# Designing a nanobody against a bacterial acetyltransferase

The target is the bacterial [ribosomal protein bS18]-alanine N-acetyltransferase.

Target sequence: MIIYREMVAFDLGAVQAMERAVYPDDAWSLAQFKEELAGVPRSRFYIVACEGQAIVGYAGIAITQDVADIHTLTVTPKYRRRGIGKELLRQIEGWAIEKGALSLMLEMRVENSEAEPLYEAAGYEAISERKHYYGTGVHAIIMKKMVHYEK

Starting nanobody, numbered sequentially rather than by an antibody scheme: QVQLQESGGGLVQPGGSLRLSCAASGFTFSDIVMGWFRQAPGKEREFVAASSWSGGVTNYADSVKGRFTISTDNAKNTVYLQMNSLNSGDTAVYYCAAGAAWRRNWYNPESYLYWGQGTQVTVSS

Folding the sequences together gives this model.
Amino acid sequence: MIIYREMVAFDLGAVQAMERAVYPDDAWSLAQFKEELAGVPRSRFYIVACEGQAIVGYAGIAITQDVADIHTLTVTPKYRRRGIGKELLRQIEGWAIEKGALSLMLEMRVENSEAEPLYEAAGYEAISERKHYYGTGVHAIIMKKMVHYEK
Amino acid sequence: QVQLQESGGGLVQPGGSLRLSCAASGFTFSDIVMGWFRQAPGKEREFVAASSWSGGVTNYADSVKGRFTISTDNAKNTVYLQMNSLNSGDTAVYYCAAGAAWRRNWYNPESYLYWGQGTQVTVSS
């Protein structure tokens, strides 16, 4: 059973270890995670996905005025394709929408074939690509979703 | 309109020190990373140092660790690069750059959206 809850400072050791494993060449440092959490709850929302005591995924989002940026959404490889990424996305989007976001944006590596279908199914569209953004031959896609409030 | 302007370059003897400044203006959002890059003649632009705008997160190239210090003065909208123990390998044009702090790849020039014009540092030996 996967439990989703807010990320706290006690989680950061395990989160950073997973970050280094998933992003070996460009992982956030512990200090970068601390800076992200410093904006919680005013301008940021960070959550972890857990199986028992093990963190298996995490995500974070920030809002500036009416634009939200997904700063990270990460699931450990052996837990992928189990709906964890979808649920992480749903929760951070929900927070941003409640805070008044009119649009949601993200950036990802082009070679990340598992994440692109996730965002497309959630209504995001690619709006630009940056060549060699993560290194030679490693490109980025910028995706955007407009928020449509009912009523 | 983001604008970045470097200053403080010049000629210095080996073992000497310089402080570079980068005046920044026109930002309309938070979550900024400021970076210093350098380019010697005939070489590719290389990462030197980066700092979050708050100053709470810094990264350095291995070749400059312990000798260079990046810092920020948010009241003056300025980022600094203190360069100590300079050697001939530090001779280059130094560029200030700005981008989104939440991006993982602060050492890649493509992560930065805005660039200054550059300032020359020459270590004579």
């Amino acid at each position: 059973m996967i439990i989703y809850r807010e990320m706290v400072a006690f989680d950061l050791g395990a989160v950073q270890a997973m970050e280094r494993a998933v992003y070996p060449d460009d992982a956030w440092s512990l200090a970068q995670f601390k800076e992200e959490l410093a904006g919680v709850p005013r301008s940021r929302f960070y959550i972890v996905a857990c199986e028992g005591q093990a963190i298996v995924g995490y995500a974070g989002i920030a809002i500036t005025q009416d634009v939200a940026d997904i700063h990270t959404l990460t699931v450990t490889p052996k837990y992928r394709r189990r709906g964890i990424g979808k649920e992480l996305l749903r929760q951070i989007e929900g927070w941003a929408i409640e805070k008044g976001a009119l649009s949601l944006m993200l950036e990802m590596r082009v070679e990340n074939s598992e994440a692109e279908p996730l965002y497309e199914a959630a209504g995001y569209e690619a709006i630009s690509e940056r060549k060699h953004y993560y290194g030679t031959g490693v490109h980025a896609i910028i995706m955007k979703k407009m928020v449509h409030y009912e009523k | 309109q983001v604008q970045l302007q470097e200053s403080g370059g010049g000629l210095v003897q080996p073992g000497g020190s310089l402080r570079l400044s980068c005046a920044a203006s026109g930002f309309t959002f938070s979550d900024i990373v400021m970076g210093w890059f350098r380019q010697a003649p005939g070489k590719e632009r290389e990462f030197v140092a980066a700092s979050s705008w708050s100053g709470g997160v810094t990264n350095y190239a291995d070749s400059v660790k312990g000798r260079f210090t990046i810092s920020t003065d948010n009241a003056k909208n300025t980022v600094y690069l203190q360069m100590n123990s300079l050697n001939s390998g530090d001779t280059a044009v130094y560029y200030c750059a700005a981008g989104a702090a939440w991006r993982r790849n602060w050492y890649n020039p493509e992560s930065y959206l805005y660039w200054g014009q550059g300032t020359q540092v020459t270590v004579s030996s």

All structures and outcomes here come from computational prediction, and none from laboratory measurement.

## 1. S30->G, D31->W and V57->I

The predicted binding outlook for S30->G, D31->W and V57->I is negative. In the starting binder, D31 in CDR1 forms a salt bridge with target R44, V57 in CDR2 rests against target A31, Q32 and E35, and S30 has no stable partner. The candidate cannot be placed reliably on the target. Losing the charge pair may contribute, but the changes are not separable. The starting sequence remains the working design.

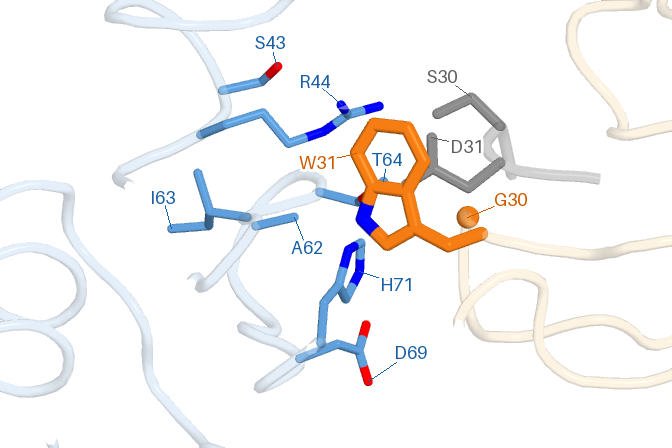
Binder changes D31->W and S30->G are shown near target R44, T64 and H71, with old side chains gray, new ones orange and target residues blue. Here and below, any dashes link polar atoms that lie close in one sampled model; only those that persist from model to model count as bonds in the text.

## 2. S30->Y and S111->F

Introducing S30->Y and S111->F is predicted to decrease affinity. Neither serine contributes much contact, although binder S111 in CDR3 grazes target Y133. With both replaced by aromatic rings, the binding geometry becomes uncertain, and the old contacts do not explain why. Neither change is kept.

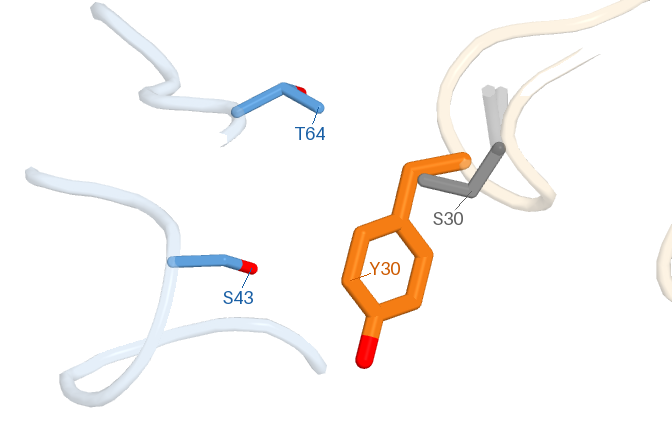
Binder change S30->Y is shown beside target S43 and T64.

## 3. A100->K

A100->K greatly improves predicted binding. Binder A100 in CDR3 has no consistent contact, whereas the longer lysine just reaches target D69 and E107, both on strands. Such light contact hardly explains so large a gain, but a positive charge near these carboxylates plausibly adds electrostatic attraction. This candidate becomes the working design.

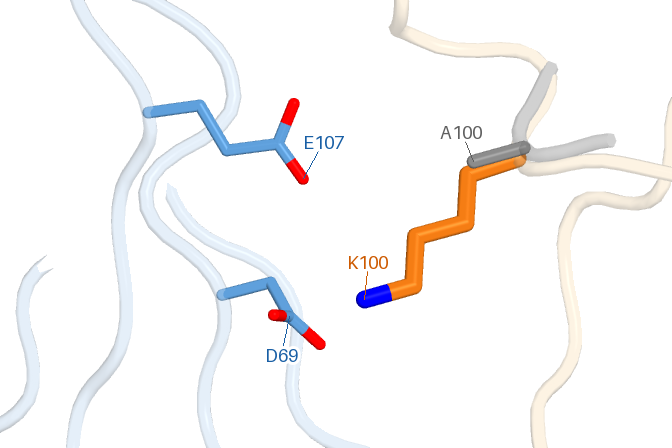
Binder change A100->K is shown with target D69 and E107.

## 4. S54->G, R103->G and R104->L

The sequence containing S54->G, R103->G and R104->L is expected to bind far more loosely. In the working design, binder S54 hydrogen-bonds to target E35, while binder R103 pairs with target E107 and lies against Y133. Binder R104 forms a salt bridge with target E19, hydrogen-bonds to T72 and nestles against Y23, D26 and W28.

No dependable complex emerges. Glycine and leucine cannot supply these polar side-chain interactions, which probably contributes to the loss. The changes are dropped.

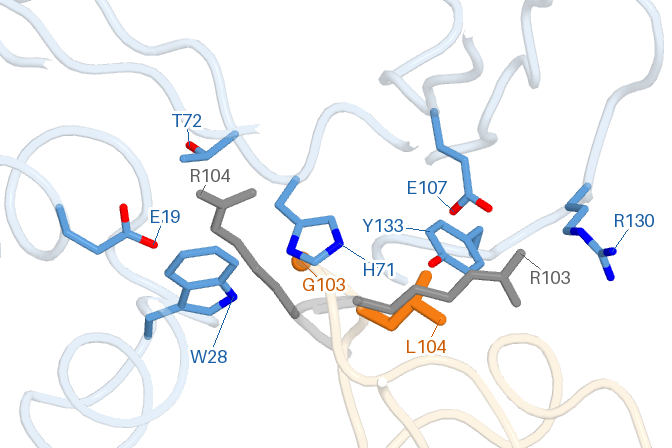
Binder changes R104->L and R103->G are laid onto the earlier design's pose, near target E19, W28, E107 and Y133.

## 5. S30->Y and E110->W

Introducing S30->Y and E110->W keeps predicted affinity about the same. Binder Y30 leans on target T64, which serine only brushed. Binder E110 skimmed target R130 through Y133, whereas W110 lies against the target loop residues H132, Y133 and G135. Added contact does not guarantee a better prediction, and the working design stays as it is.

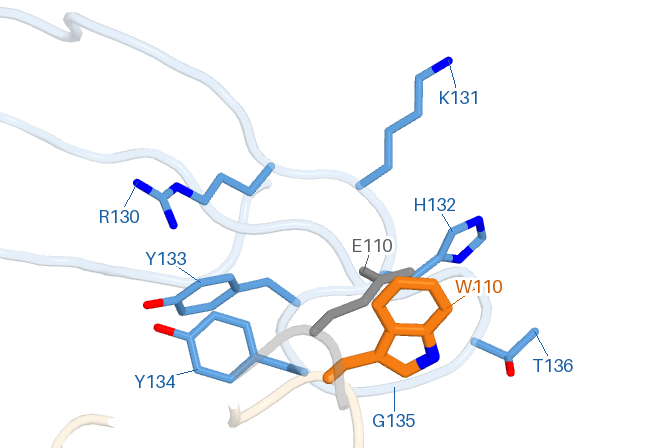
Binder change E110->W is shown with target H132, Y133 and G135.

## 6. D31->M

For D31->M, the computed binding outlook is negative. Binder M31 still lies against target R44, but it cannot form the salt bridge that aspartate made. Because this change stands alone, it suggests that the charge at position 31 matters more than simply filling the space. D31 stays.

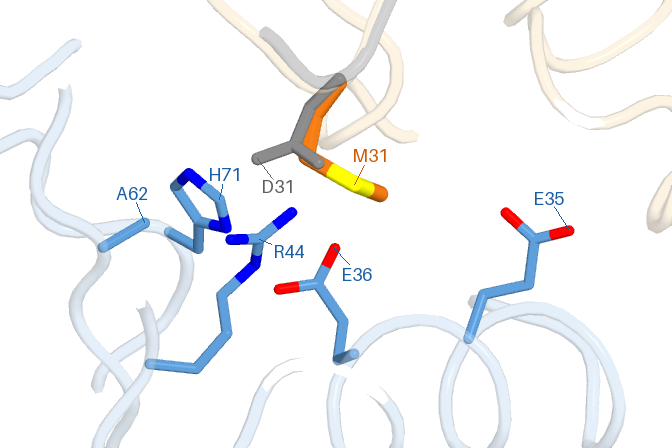
Binder change D31->M is shown with target R44, E36 and H71.

## 7. S52->Q, N105->L and N108->S

Introducing S52->Q, N105->L and N108->S sharply decreases modelled affinity. Beforehand, binder S52 hydrogen-bonds to target E35, binder N108 hydrogen-bonds to the backbone of target H132 and Y133, and binder N105 lightly meets target D26 and Y133.

The candidate's placement is too uncertain to read new contacts. Glutamine and serine are still polar, but their different lengths may spoil the hydrogen-bond geometry. None of the changes is kept.

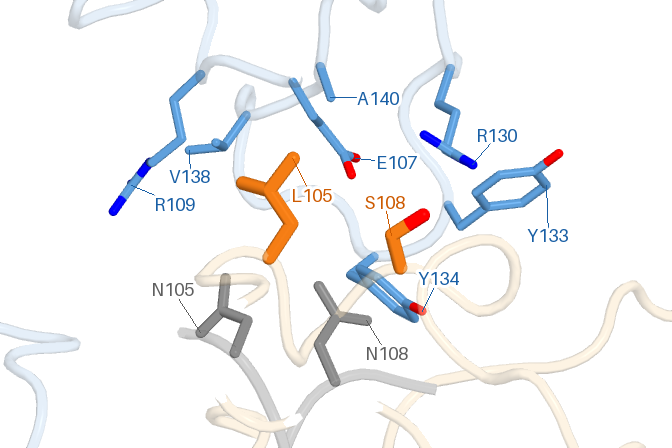
Binder changes N105->L and N108->S are shown with target R109, Y133 and V138.

## 8. N105->Y and N108->W

Together, N105->Y and N108->W greatly weaken predicted binding. Binder Y105 now hydrogen-bonds to and rests on target R109, while binder W108 meets target V138. The bonds from N108 to the backbone of target H132 and Y133 are gone, and the new contacts apparently do not compensate. Both asparagines again change together, so neither can be singled out, and both stay.

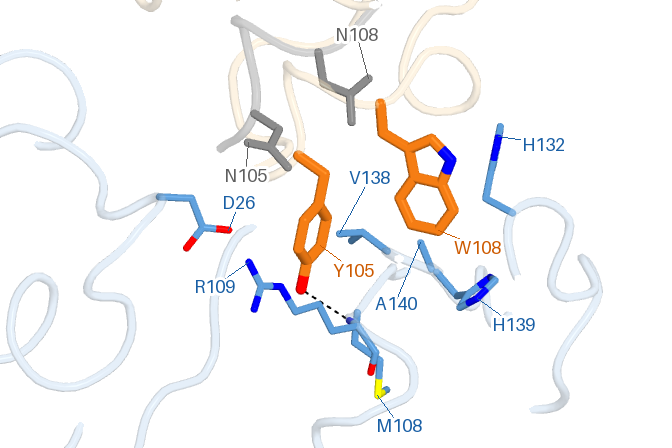
Binder changes N108->W and N105->Y are shown with target D26, R109, H132 and V138.

## 9. R103->A, E110->W and S111->T

The sequence containing R103->A, E110->W and S111->T is predicted to bind more tightly. Binder R103 had a salt bridge with target E107 but also sat near the positive target R130. Alanine gives up both and only grazes target W28 and Y133. Binder W110 settles against target H132, and binder T111 turns a glancing contact with target Y133 into a hydrogen bond to its backbone.

Elsewhere, binder W102 gains a hydrogen bond to target E107, and binder D31 meets target H71 while approaching the like-charged E36. Relief of repulsion from R130 and the new hydrogen bonds may all help, though no change is isolated. All three enter the working design.

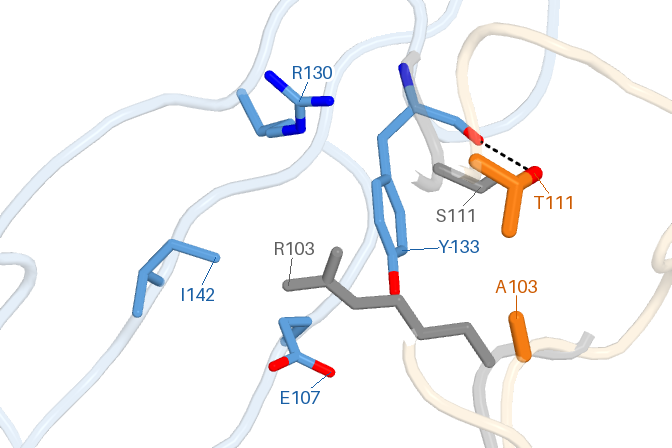
Binder changes R103->A and S111->T are shown with target E107, R130 and Y133.

## 10. W102->F

Introducing W102->F lowers predicted affinity. Phenylalanine keeps the backbone hydrogen bond to target W28 and the packing against W28, D69 and H71. However, it lacks tryptophan's ring NH, and the hydrogen bond to target E107 disappears, a likely cause of the decline. Binder D31 also loses its proximity to target E36 and H71, and binder L113 leaves target R130. W102 stays.

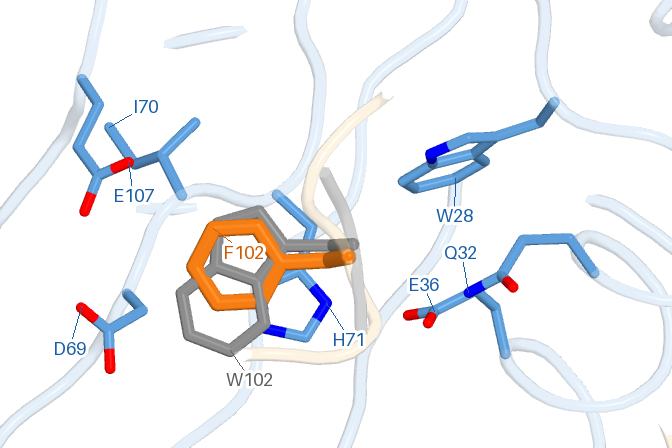
Binder change W102->F is shown with target W28, D69, H71 and E107.

## 11. S54->Y

The predicted binding outlook for S54->Y is neutral. Binder S54 hydrogen-bonds to E35 on a target helix, whereas tyrosine only brushes it. That bond seems dispensable here, perhaps because binder S52 can also engage E35. The working design keeps serine.

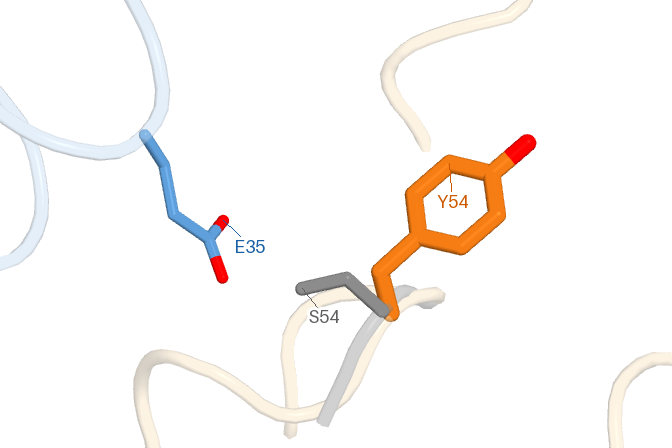
Binder change S54->Y is shown beside target E35.

## 12. K100->N and W110->Y

Introducing K100->N and W110->Y is expected to decrease affinity. In the current working design, K100 forms a salt bridge with target E107, which the shorter, neutral asparagine scarcely reaches. At binder position 110, either ring rests on target H132. The lost charge pair is therefore the likelier cause, although it is not tested alone. Both changes are dropped.

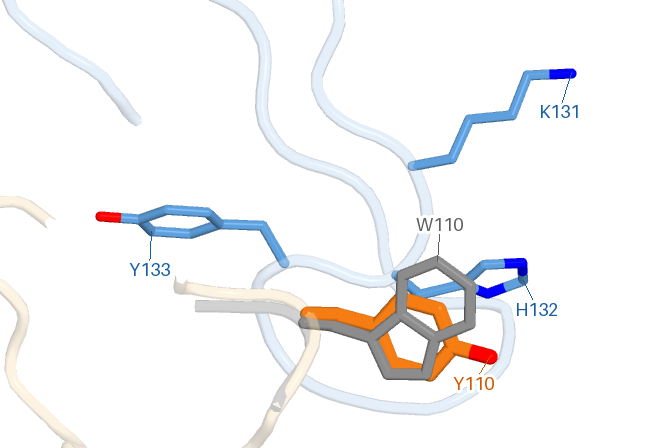
Binder change W110->Y is shown with target K131, H132 and Y133.

## 13. S30->D, R104->T and L113->I

S30->D, R104->T and L113->I severely weaken modelled binding. At this stage, binder S30 hydrogen-bonds to target T64, binder L113 lies against target R130, and binder R104 retains its network around target E19, W28 and T72.

The candidate has no trustworthy placement. Threonine lacks arginine's reach and charge, and candidate 4 also replaces R104 with a similarly large loss. This points to R104, although both candidates carry other changes. The working design is unchanged.

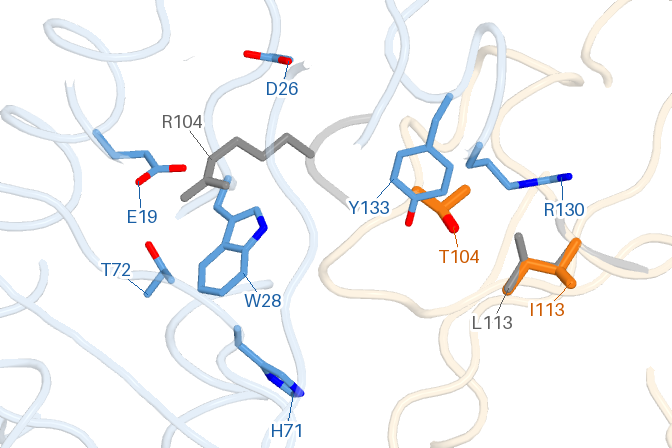
Binder changes R104->T and L113->I are laid onto the earlier design's pose, near target E19, W28, T72 and R130.

## 14. W102->F and W110->E

The sequence containing W102->F and W110->E is predicted to bind more loosely. Binder F102 again keeps its packing but loses the hydrogen bond to target E107, with the same losses at binder D31 and L113 as in candidate 10. Binder E110 still rests on target H132 and adds a backbone hydrogen bond to R130. Since W102->F is unfavorable alone, this result says little about position 110. Both tryptophans stay.

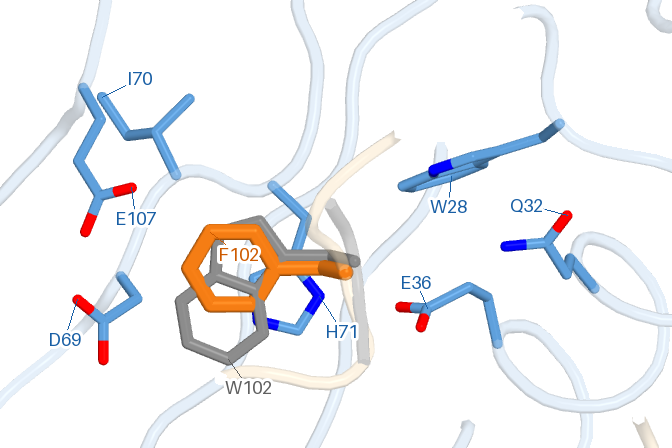
Binder change W102->F is shown among target W28, D69, H71 and E107.

## 15. A101->S and L113->D

Introducing A101->S and L113->D raises predicted affinity. Binder D113 replaces leucine's nonpolar contact with target R130 by a salt bridge, and binder W110 gains a backbone hydrogen bond to the same arginine. Binder S101 only grazes target Q32, losing the backbone hydrogen bond that alanine made.

Binder S30 also loses its bond to target T64, and binder D31 draws away from target H71 and the like-charged E36. The new charge pair is a plausible source of the gain, but the changes are not separated. Both are carried forward.

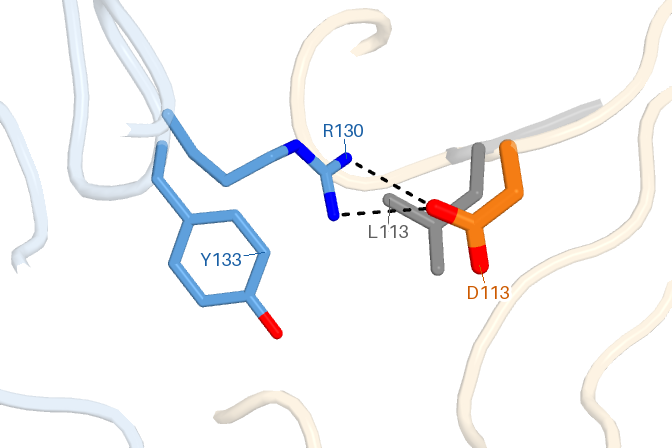
Binder change L113->D is shown with target R130 and Y133.

## The resulting design

Candidate 15 is the best overall and is predicted to bind far better than the start, with a confidently modelled interface. It carries A100->K, A101->S, R103->A, E110->W, S111->T and L113->D, all in CDR3.

Final sequence: QVQLQESGGGLVQPGGSLRLSCAASGFTFSDIVMGWFRQAPGKEREFVAASSWSGGVTNYADSVKGRFTISTDNAKNTVYLQMNSLNSGDTAVYYCAAGKSWARNWYNPWTYDYWGQGTQVTVSS

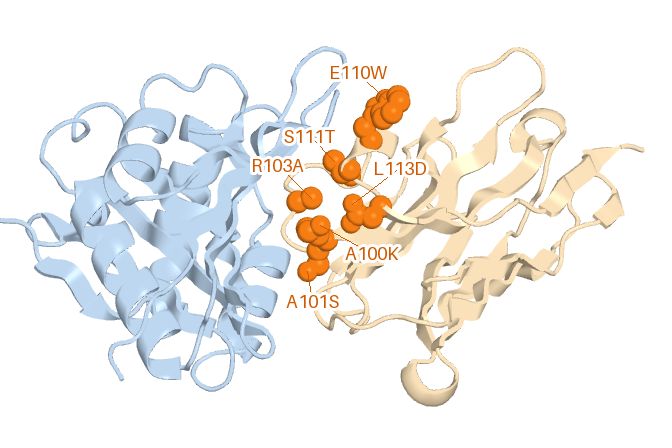
The final complex is shown with the target pale blue, the binder pale orange and the side chains that differ from the start as orange spheres.

## What this target wants from a binder

The predictions favor an interface carried mainly by CDR3. Binder position 102 suits tryptophan, which lies against target W28, D69 and H71 while hydrogen-bonding to E107. Position 104 appears to need arginine's length and charge to reach target E19 and T72. Lysine at binder position 100 gives the clearest individual gain, probably through attraction to the acidic patch around target E107, although the final model shows it near target R130 and without its earlier salt bridge.

Along target R130 to Y133, the favored binder combines a small A103, a hydrogen-bonding N108, packing from W110 and T111, and an acidic D113, all supported only by grouped changes. Outside CDR3, the predictions favor an acidic D31 facing target R44, with binder S52 and V57 retained against the target helix bearing E35. Binder position 54 tolerates tyrosine.

The predictions argue against removing the charges at binder positions 31, 100 and 104, losing the ring NH at 102, or replacing N105 and N108 together. Larger side chains that merely add contact bring no dependable predicted gain.